# Side-chain requirements of a minibinder against a Fusarium zinc-ribbon domain-containing protein

A surface that mixes nonpolar side chains with histidines, lysines and arginines poses a chemical problem: a binder must cover the hydrocarbon while leaving polar groups access to water or a partner. Here such a site, on a zinc-ribbon domain-containing protein from Fusarium, was paired with a 72-residue minibinder. All structures and changes in binding were computed, and none was measured.

Target sequence (possibly one domain of the protein): MFCASCGQEGHGRFCSNCGTGLDKKIPLLAPAGPVHWAEQTNYEALMEYPEVKHKLAHQVMRDKRLTEEELLRHAPKVVTTLYSYDQSFSAMLNMKTGKSDARTFAKPCGSIIVAAMCYLTWARFEVTTVRQGIDLVALSCKITSDAWAPEGELNIVISKLEEELTRIEVKTHFPGIIIDWGRSRRILSKLFVFCGDAEVE

Starting binder: GLEDFEIRREGKRIVVRRRDPNRARRAFERAADFLREQFGDRARVDRDRGEIVVDAGDDVYRVVLAVMILVA

Predicted complex (target, then binder):
Amino acid sequence: MFCASCGQEGHGRFCSNCGTGLDKKIPLLAPAGPVHWAEQTNYEALMEYPEVKHKLAHQVMRDKRLTEEELLRHAPKVVTTLYSYDQSFSAMLNMKTGKSDARTFAKPCGSIIVAAMCYLTWARFEVTTVRQGIDLVALSCKITSDAWAPEGELNIVISKLEEELTRIEVKTHFPGIIIDWGRSRRILSKLFVFCGDAEVE
Amino acid sequence: GLEDFEIRREGKRIVVRRRDPNRARRAFERAADFLREQFGDRARVDRDRGEIVVDAGDDVYRVVLAVMILVA
Repeated sequence: MFCASCGQEGHGRFCSNCGTGLDKKIPLLAPAGPVHWAEQTNYEALMEYPEVKHKLAHQVMRDKRLTEEELLRHAPKVVTTLYSYDQSFSAMLNMKTGKSDARTFAKPCGSIIVAAMCYLTWARFEVTTVRQGIDLVALSCKITSDAWAPEGELNIVISKLEEELTRIEVKTHFPGIIIDWGRSRRILSKLFVFCGDAEVE
Repeated sequence: GLEDFEIRREGKRIVVRRRDPNRARRAFERAADFLREQFGDRARVDRDRGEIVVDAGDDVYRVVLAVMILVA
């Protein structure tokens, strides 16, 4: 049986990973009002659209590289608390501790958010925090460790500039690493490819 | 939501069941349609029992993750 809260396979009455009852109901917040999914800027609302659920599920099914442990970590989390983008995001972007870049895409904000989530699913990076602002979403993610690098941090800020114009700002940070040997560049490049290929239908 | 479903692994097979036959019908149908699209005859849907059985083979945990997304 798989836990409704964390996705871990468990037996008995309680999840061994998070303690949630394996048969318990966990209420979710209702989505915001109706808009076309690609124009939606609210992360929790966006994740409720059937079209978005289908795109994310499809991304999972076609990526045969995912391991059992990584697959269970990449389920989208529904964040019950919304955060405004304020001074905290400006301060985070002003912390000069990694590689950063930004791009602007002639696509609706919701489509770029979904493209970023498809990338994170493909890359197997865990979203740890979602902060919601007015026409802005900030995602804090873990970059999985490998034999050559420890676990890193990936911060993504997606802003609606116009109805069909979206800015994405990305920053990586690898604690304790002086040279990342192009890993940050490969991460940023691949994420921007997903955004360029973002579907709007 | 996800709390309305039981997801179990039986070897290389996944069983998705609605916990309450009167709840989450749309989420169940969304999951059923997706799994039929992906697996064809390897996904069997019993609407009276509120159950989907998927012969997932090596895709067991992909199916679990996909179902969690679809019914969340």

A script chose the changes, and each mutant was built on and compared with the current lead, the best design up to that point.

## The two binder helices

As far as predicted binding went, F39L+A66G was severely detrimental. Binder Phe39, in helix 1, had rested on target Met61, and Ala66, in helix 2, on target Ala57 and Met61. The mutant could not be placed reliably. Both changes removed nonpolar surface, and glycine may also have loosened the helix, but their effects were not separated.

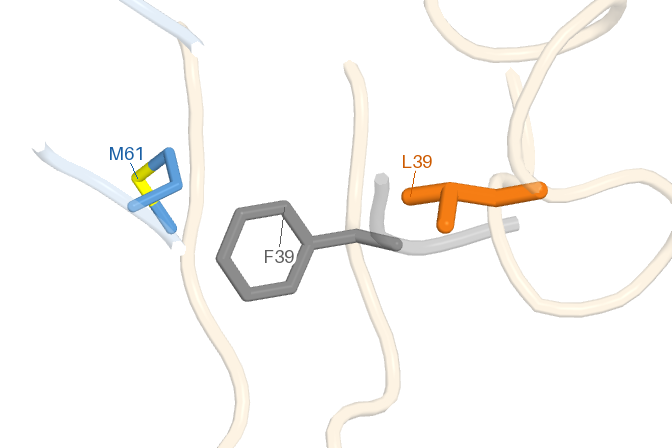
F39L overlaid on the earlier pose beside target Met61, with the old side chain gray, the new one orange and the target blue. Here and below, any dashes link polar atoms that lie close in one sampled model; a bond that most other predictions lack is treated as absent in the text.

V64G impaired predicted binding and left the binder's position uncertain. Val64, in binder helix 2, had made no persistent target contact, so no lost interaction accounted for this. The flexibility of glycine may have destabilized the helix.

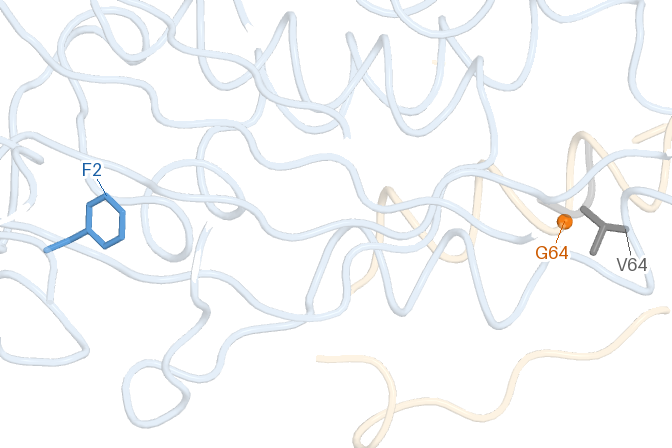
V64G, shown with target Phe2.

## The binder loops

For G1S+R23A, the verdict was a predicted gain, and the mutant became the current lead. Neither binder loop position touched the target consistently before or after. The binder shifted on the target, but the contacts revealed neither the cause of the gain nor which change mattered.

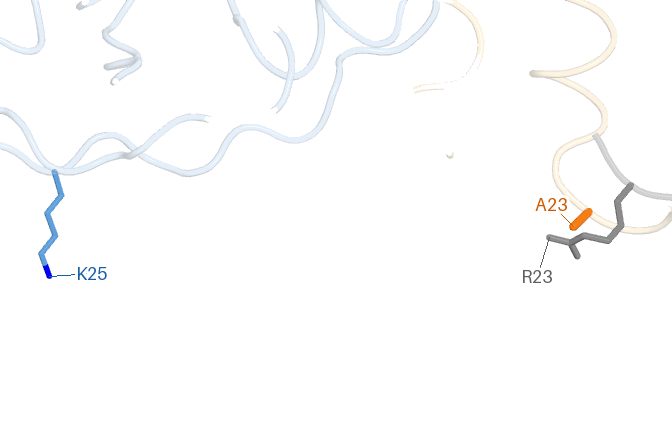
R23A, shown with target Lys25.

The binder bearing D59Q+A72S was predicted to engage the target far less tightly than the current lead. Binder loop residue Asp59 had touched target Met61 and formed a salt bridge with Lys64, while the binder's terminal Ala72 had hydrogen-bonded through its backbone to target Lys53. No dependable complex emerged. Neutral glutamine could not have kept the salt bridge, although the serine may also have contributed.

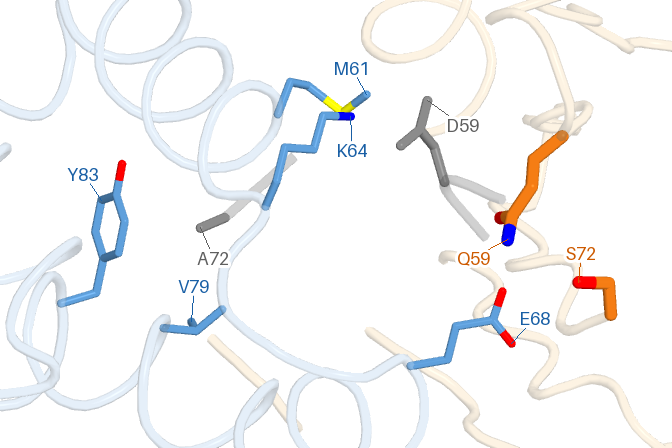
D59Q+A72S overlaid on the earlier pose, with target Met61, Lys64, Glu68, Val79 and Tyr83.

The consequence of D4N was stronger predicted binding, and the change was carried forward. It removed a negative charge from a binder loop position that had no lasting target contact in either form. Elsewhere, binder Gln38 reached target Met61, binder Tyr61 exchanged target Leu72 for Thr67, and binder Arg62 gained a hydrogen bond to the backbone of target Met61 while losing one to Leu66. Binder Asp59 left Met61. The benefit therefore appeared indirect.

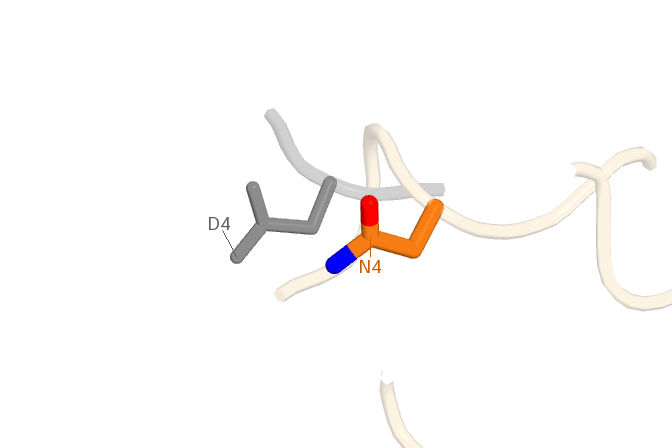
D4N, with no target residue near enough to be drawn.

## The target surface from Lys53 to Glu68

With F34Y+Y61L, computed binding deteriorated sharply. Phe34, in binder helix 1, had lain against target His54, Ala57, His58 and Met61, and Tyr61, in binder helix 2, against target Thr67 and Glu68. The mutant had no well-defined binding mode. Burying a new hydroxyl at position 34 or losing the ring at position 61 could each have been costly.

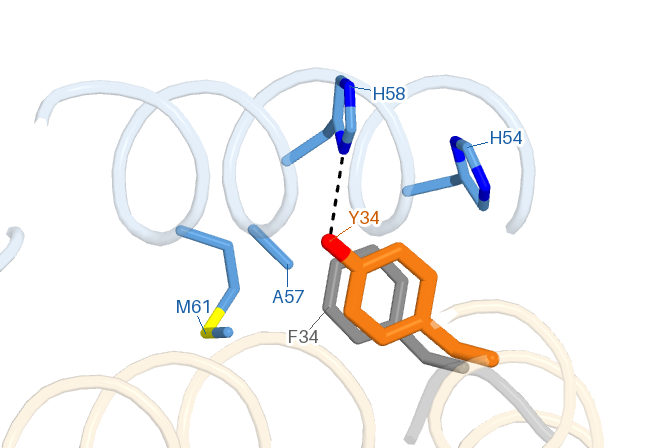
F34Y among target His54, Ala57, His58 and Met61.

In terms of predicted binding, L70S was highly detrimental, and no reliable pose remained. Leu70, in binder helix 2, had covered target Lys53 and Ala57. A lysine's hydrocarbon stem and an alanine's methyl suit a nonpolar neighbor, and serine was probably too short and polar.

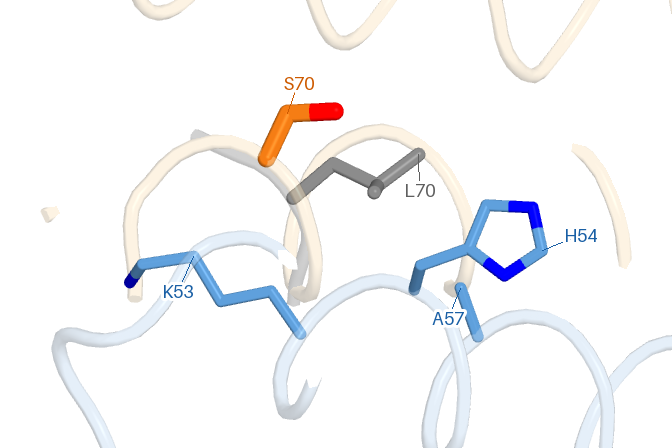
L70S overlaid on the earlier pose, with target Lys53, His54 and Ala57.

L70Y greatly impaired modelled binding. The tyrosine kept contact with target Ala57 and hydrogen-bonded to His54, but gave up Lys53. Binder Arg30 also left Lys53, and binder Glu37 lost its own hydrogen bond to His54. The larger ring seemed to gain one polar interaction by disrupting the arrangement around it.

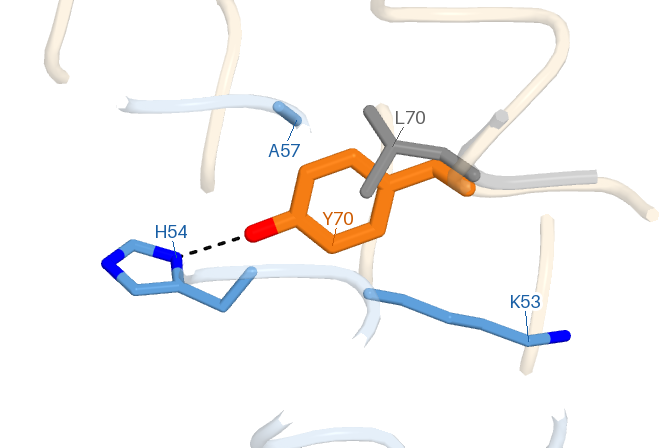
L70Y, shown with target Lys53, His54 and Ala57.

The verdict on E37Q was a large predicted loss. Glu37, in binder helix 1, had hydrogen-bonded to target His54, whereas glutamine found no stable partner. The pose shifted: binder Tyr61 left target Thr67, and binder Val64 lost a contact it had by then acquired with target Leu71. Binder Asp59 and Arg62 engaged target Lys64, the latter bringing like charges together. A carboxylate was plausibly a better acceptor for the histidine than a neutral amide.

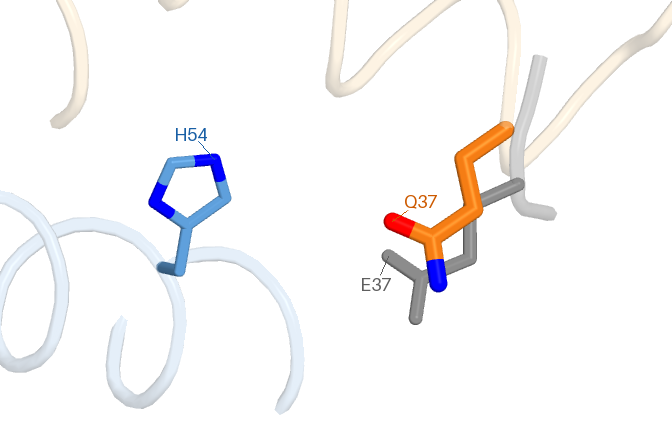
E37Q, shown with target His54.

The binder carrying R62Y+L70Y was expected to hold the target much less tightly than the current lead. Arg62, in binder helix 2, had contacted target Val60, Met61 and Leu66 and hydrogen-bonded to the backbone of Met61 and Asp63. Binder Leu70 had covered target Lys53 and Ala57. The mutant could not be positioned with confidence. Tyrosine lacks arginine's multiple donors, but L70Y had been damaging alone, so the cost of R62Y remained unknown.

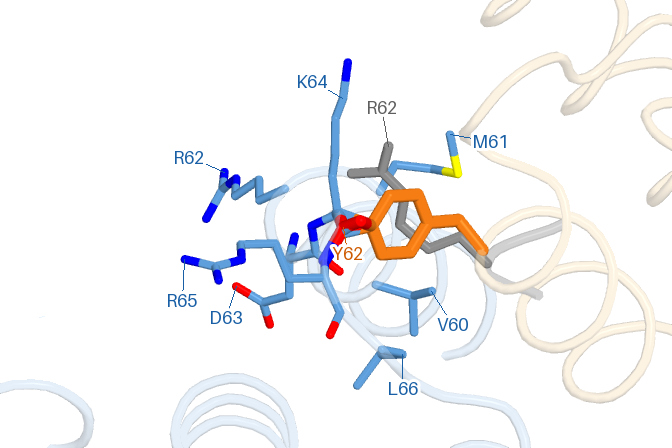
R62Y in the binder, beside the target segment from Val60 to Leu66.

D59I resulted in greatly weakened predicted binding and no credible complex. Binder Asp59 had no persistent target contact in the current lead, so the contacts did not explain the result. Aspartate may have supported the loop's shape or complemented nearby positive charge on the target.

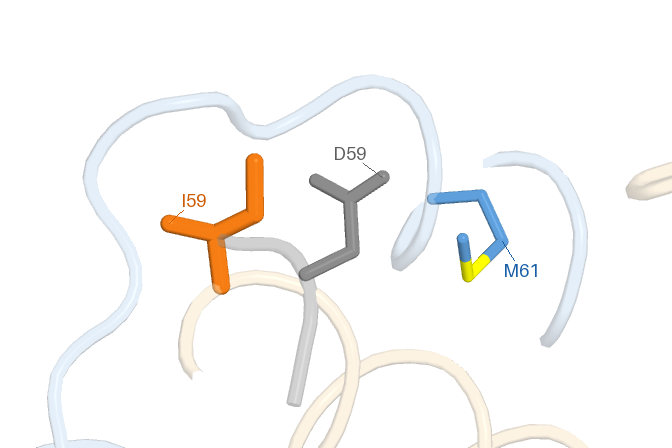
D59I overlaid on the earlier pose, with target Met61.

With F34Y+I69Q, modelled binding fell far below that of the current lead. Binder Phe34 had occupied the target patch of His54, Ala57, His58 and Met61, while Ile69, in binder helix 2, had leaned on target Lys53 and Leu56. The mutant's placement was unresolved. Both changes put polar groups where hydrocarbon had been, a plausible penalty, but neither was tested alone.

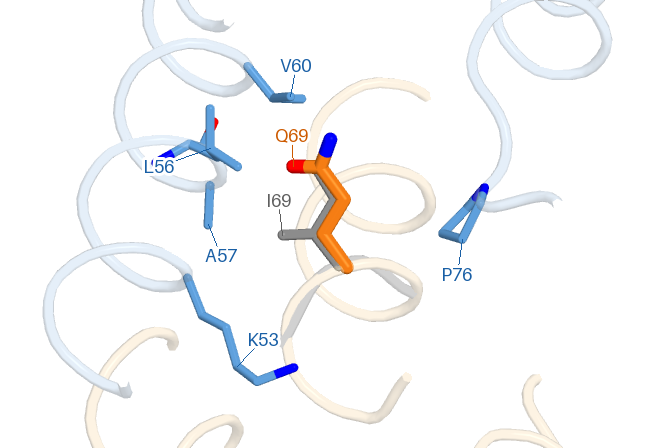
I69Q overlaid on the earlier pose, with target Lys53, Leu56, Ala57, Val60 and Pro76.

For predicted binding, F34V was strongly detrimental, leaving no trustworthy pose. Valine probably could not span the target surface from His54 to Met61 as the binder's phenyl ring had, and its branching near the backbone is also less suited to a helix.

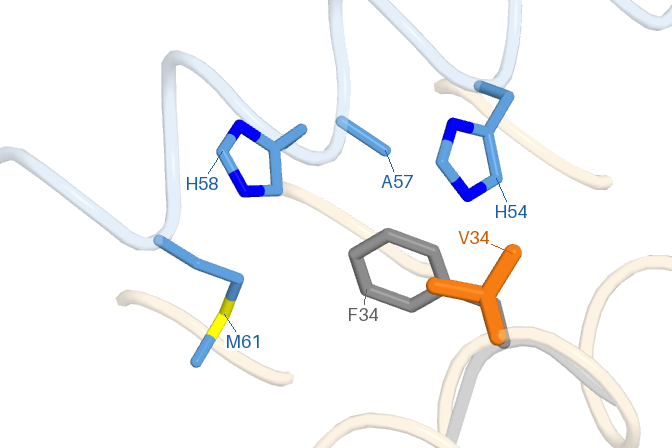
F34V overlaid on the earlier pose, with target His54, Ala57, His58 and Met61.

Q38M+L70V severely impaired computed binding. In binder helix 1, Met38 kept glutamine's contact with target Met61 and added His58, but binder Val70 only grazed target Lys53 and Ala57. Binder Arg62 also lost its hydrogen bond to the Met61 backbone and approached the like charge of target Lys64. Poorer coverage at position 70 would fit the L70S result, although neither change was isolated.

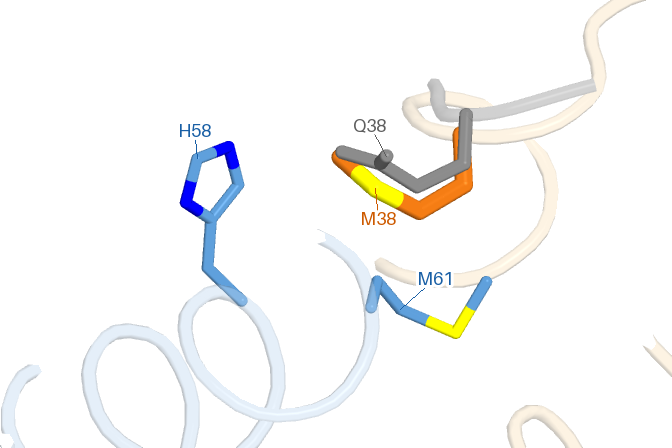
Q38M, shown with target His58 and Met61.

## Around target Leu71, Arg65 and Met61

For V64A, the verdict was a predicted gain, and this mutant became the current lead. Binder Val64 had rested against target Leu71, which alanine scarcely reached. Binder Met68 now contacted Leu71, while binder Leu65 left target His74. Alanine may have made room for this repacking while favoring the helix, which would also explain why glycine, small but helix-destabilizing, had fared differently.

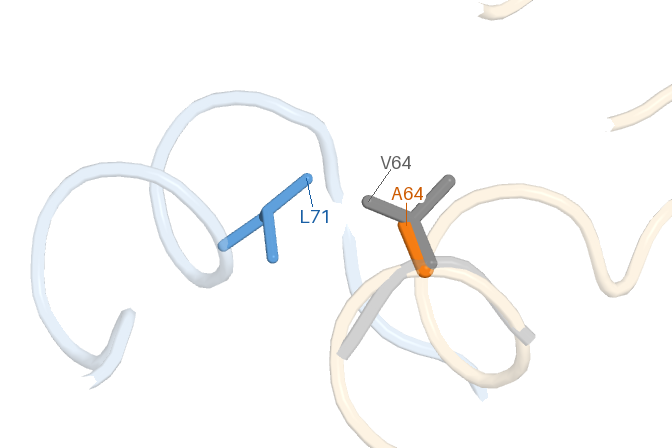
V64A, shown with target Leu71.

The binder bearing F39W+D59E was predicted to engage the target less tightly than the current lead. Binder Trp39 retained the contact with target Met61, and binder Glu59 retained the salt bridge that Asp59 now made with target Arg65. However, binder Glu37 lost its hydrogen bond to target His54, and binder Val63 left Met61. One or both of the larger side chains may have disturbed the surrounding fit.

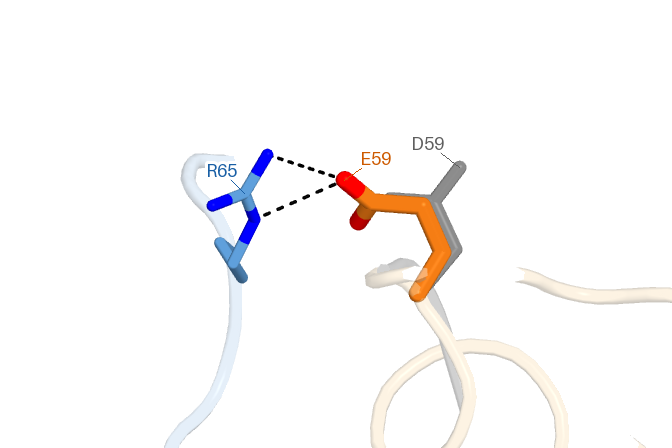
D59E, shown with target Arg65.

## The whole interface

The best design overall carried G1S+D4N+R23A+V64A. It had a confidently modelled interface and was predicted to bind far better than the starting binder.

Final binder: SLENFEIRREGKRIVVRRRDPNAARRAFERAADFLREQFGDRARVDRDRGEIVVDAGDDVYRVALAVMILVA

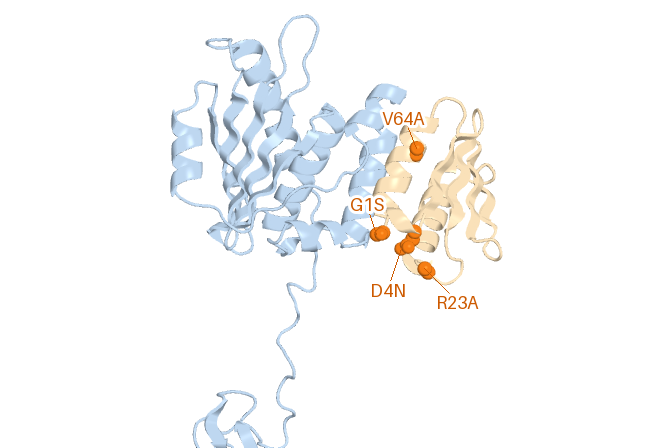
The final complex, with the target pale blue, the binder pale orange and side chains that differ from the start as orange spheres.

The predictions favored a nonpolar center over target Ala57 and Met61, formed by binder Phe34, Phe39, Val63 and Ala66. Binder Ile69 and Leu70 extended it toward target Lys53, and binder Tyr61, Leu65 and Met68 toward target Leu71. Around it, binder Glu37 bonded to target His54, binder Asp59 paired with target Arg65, and binder Arg62 bonded to the target backbone.

Single changes gave the clearest support for phenylalanine at binder position 34, carboxylates at 37 and 59, leucine at 70 and alanine at 64. Preferences at 39, 61, 62, 66 and 69 rested only on paired changes. The predictions disfavored glycine in helix 2, a small branched residue at 34, loss of either carboxylate, and a small polar or bulky aromatic residue at 70. They favored preserving the central side chains and making modest changes in peripheral loops and at the edge of the interface.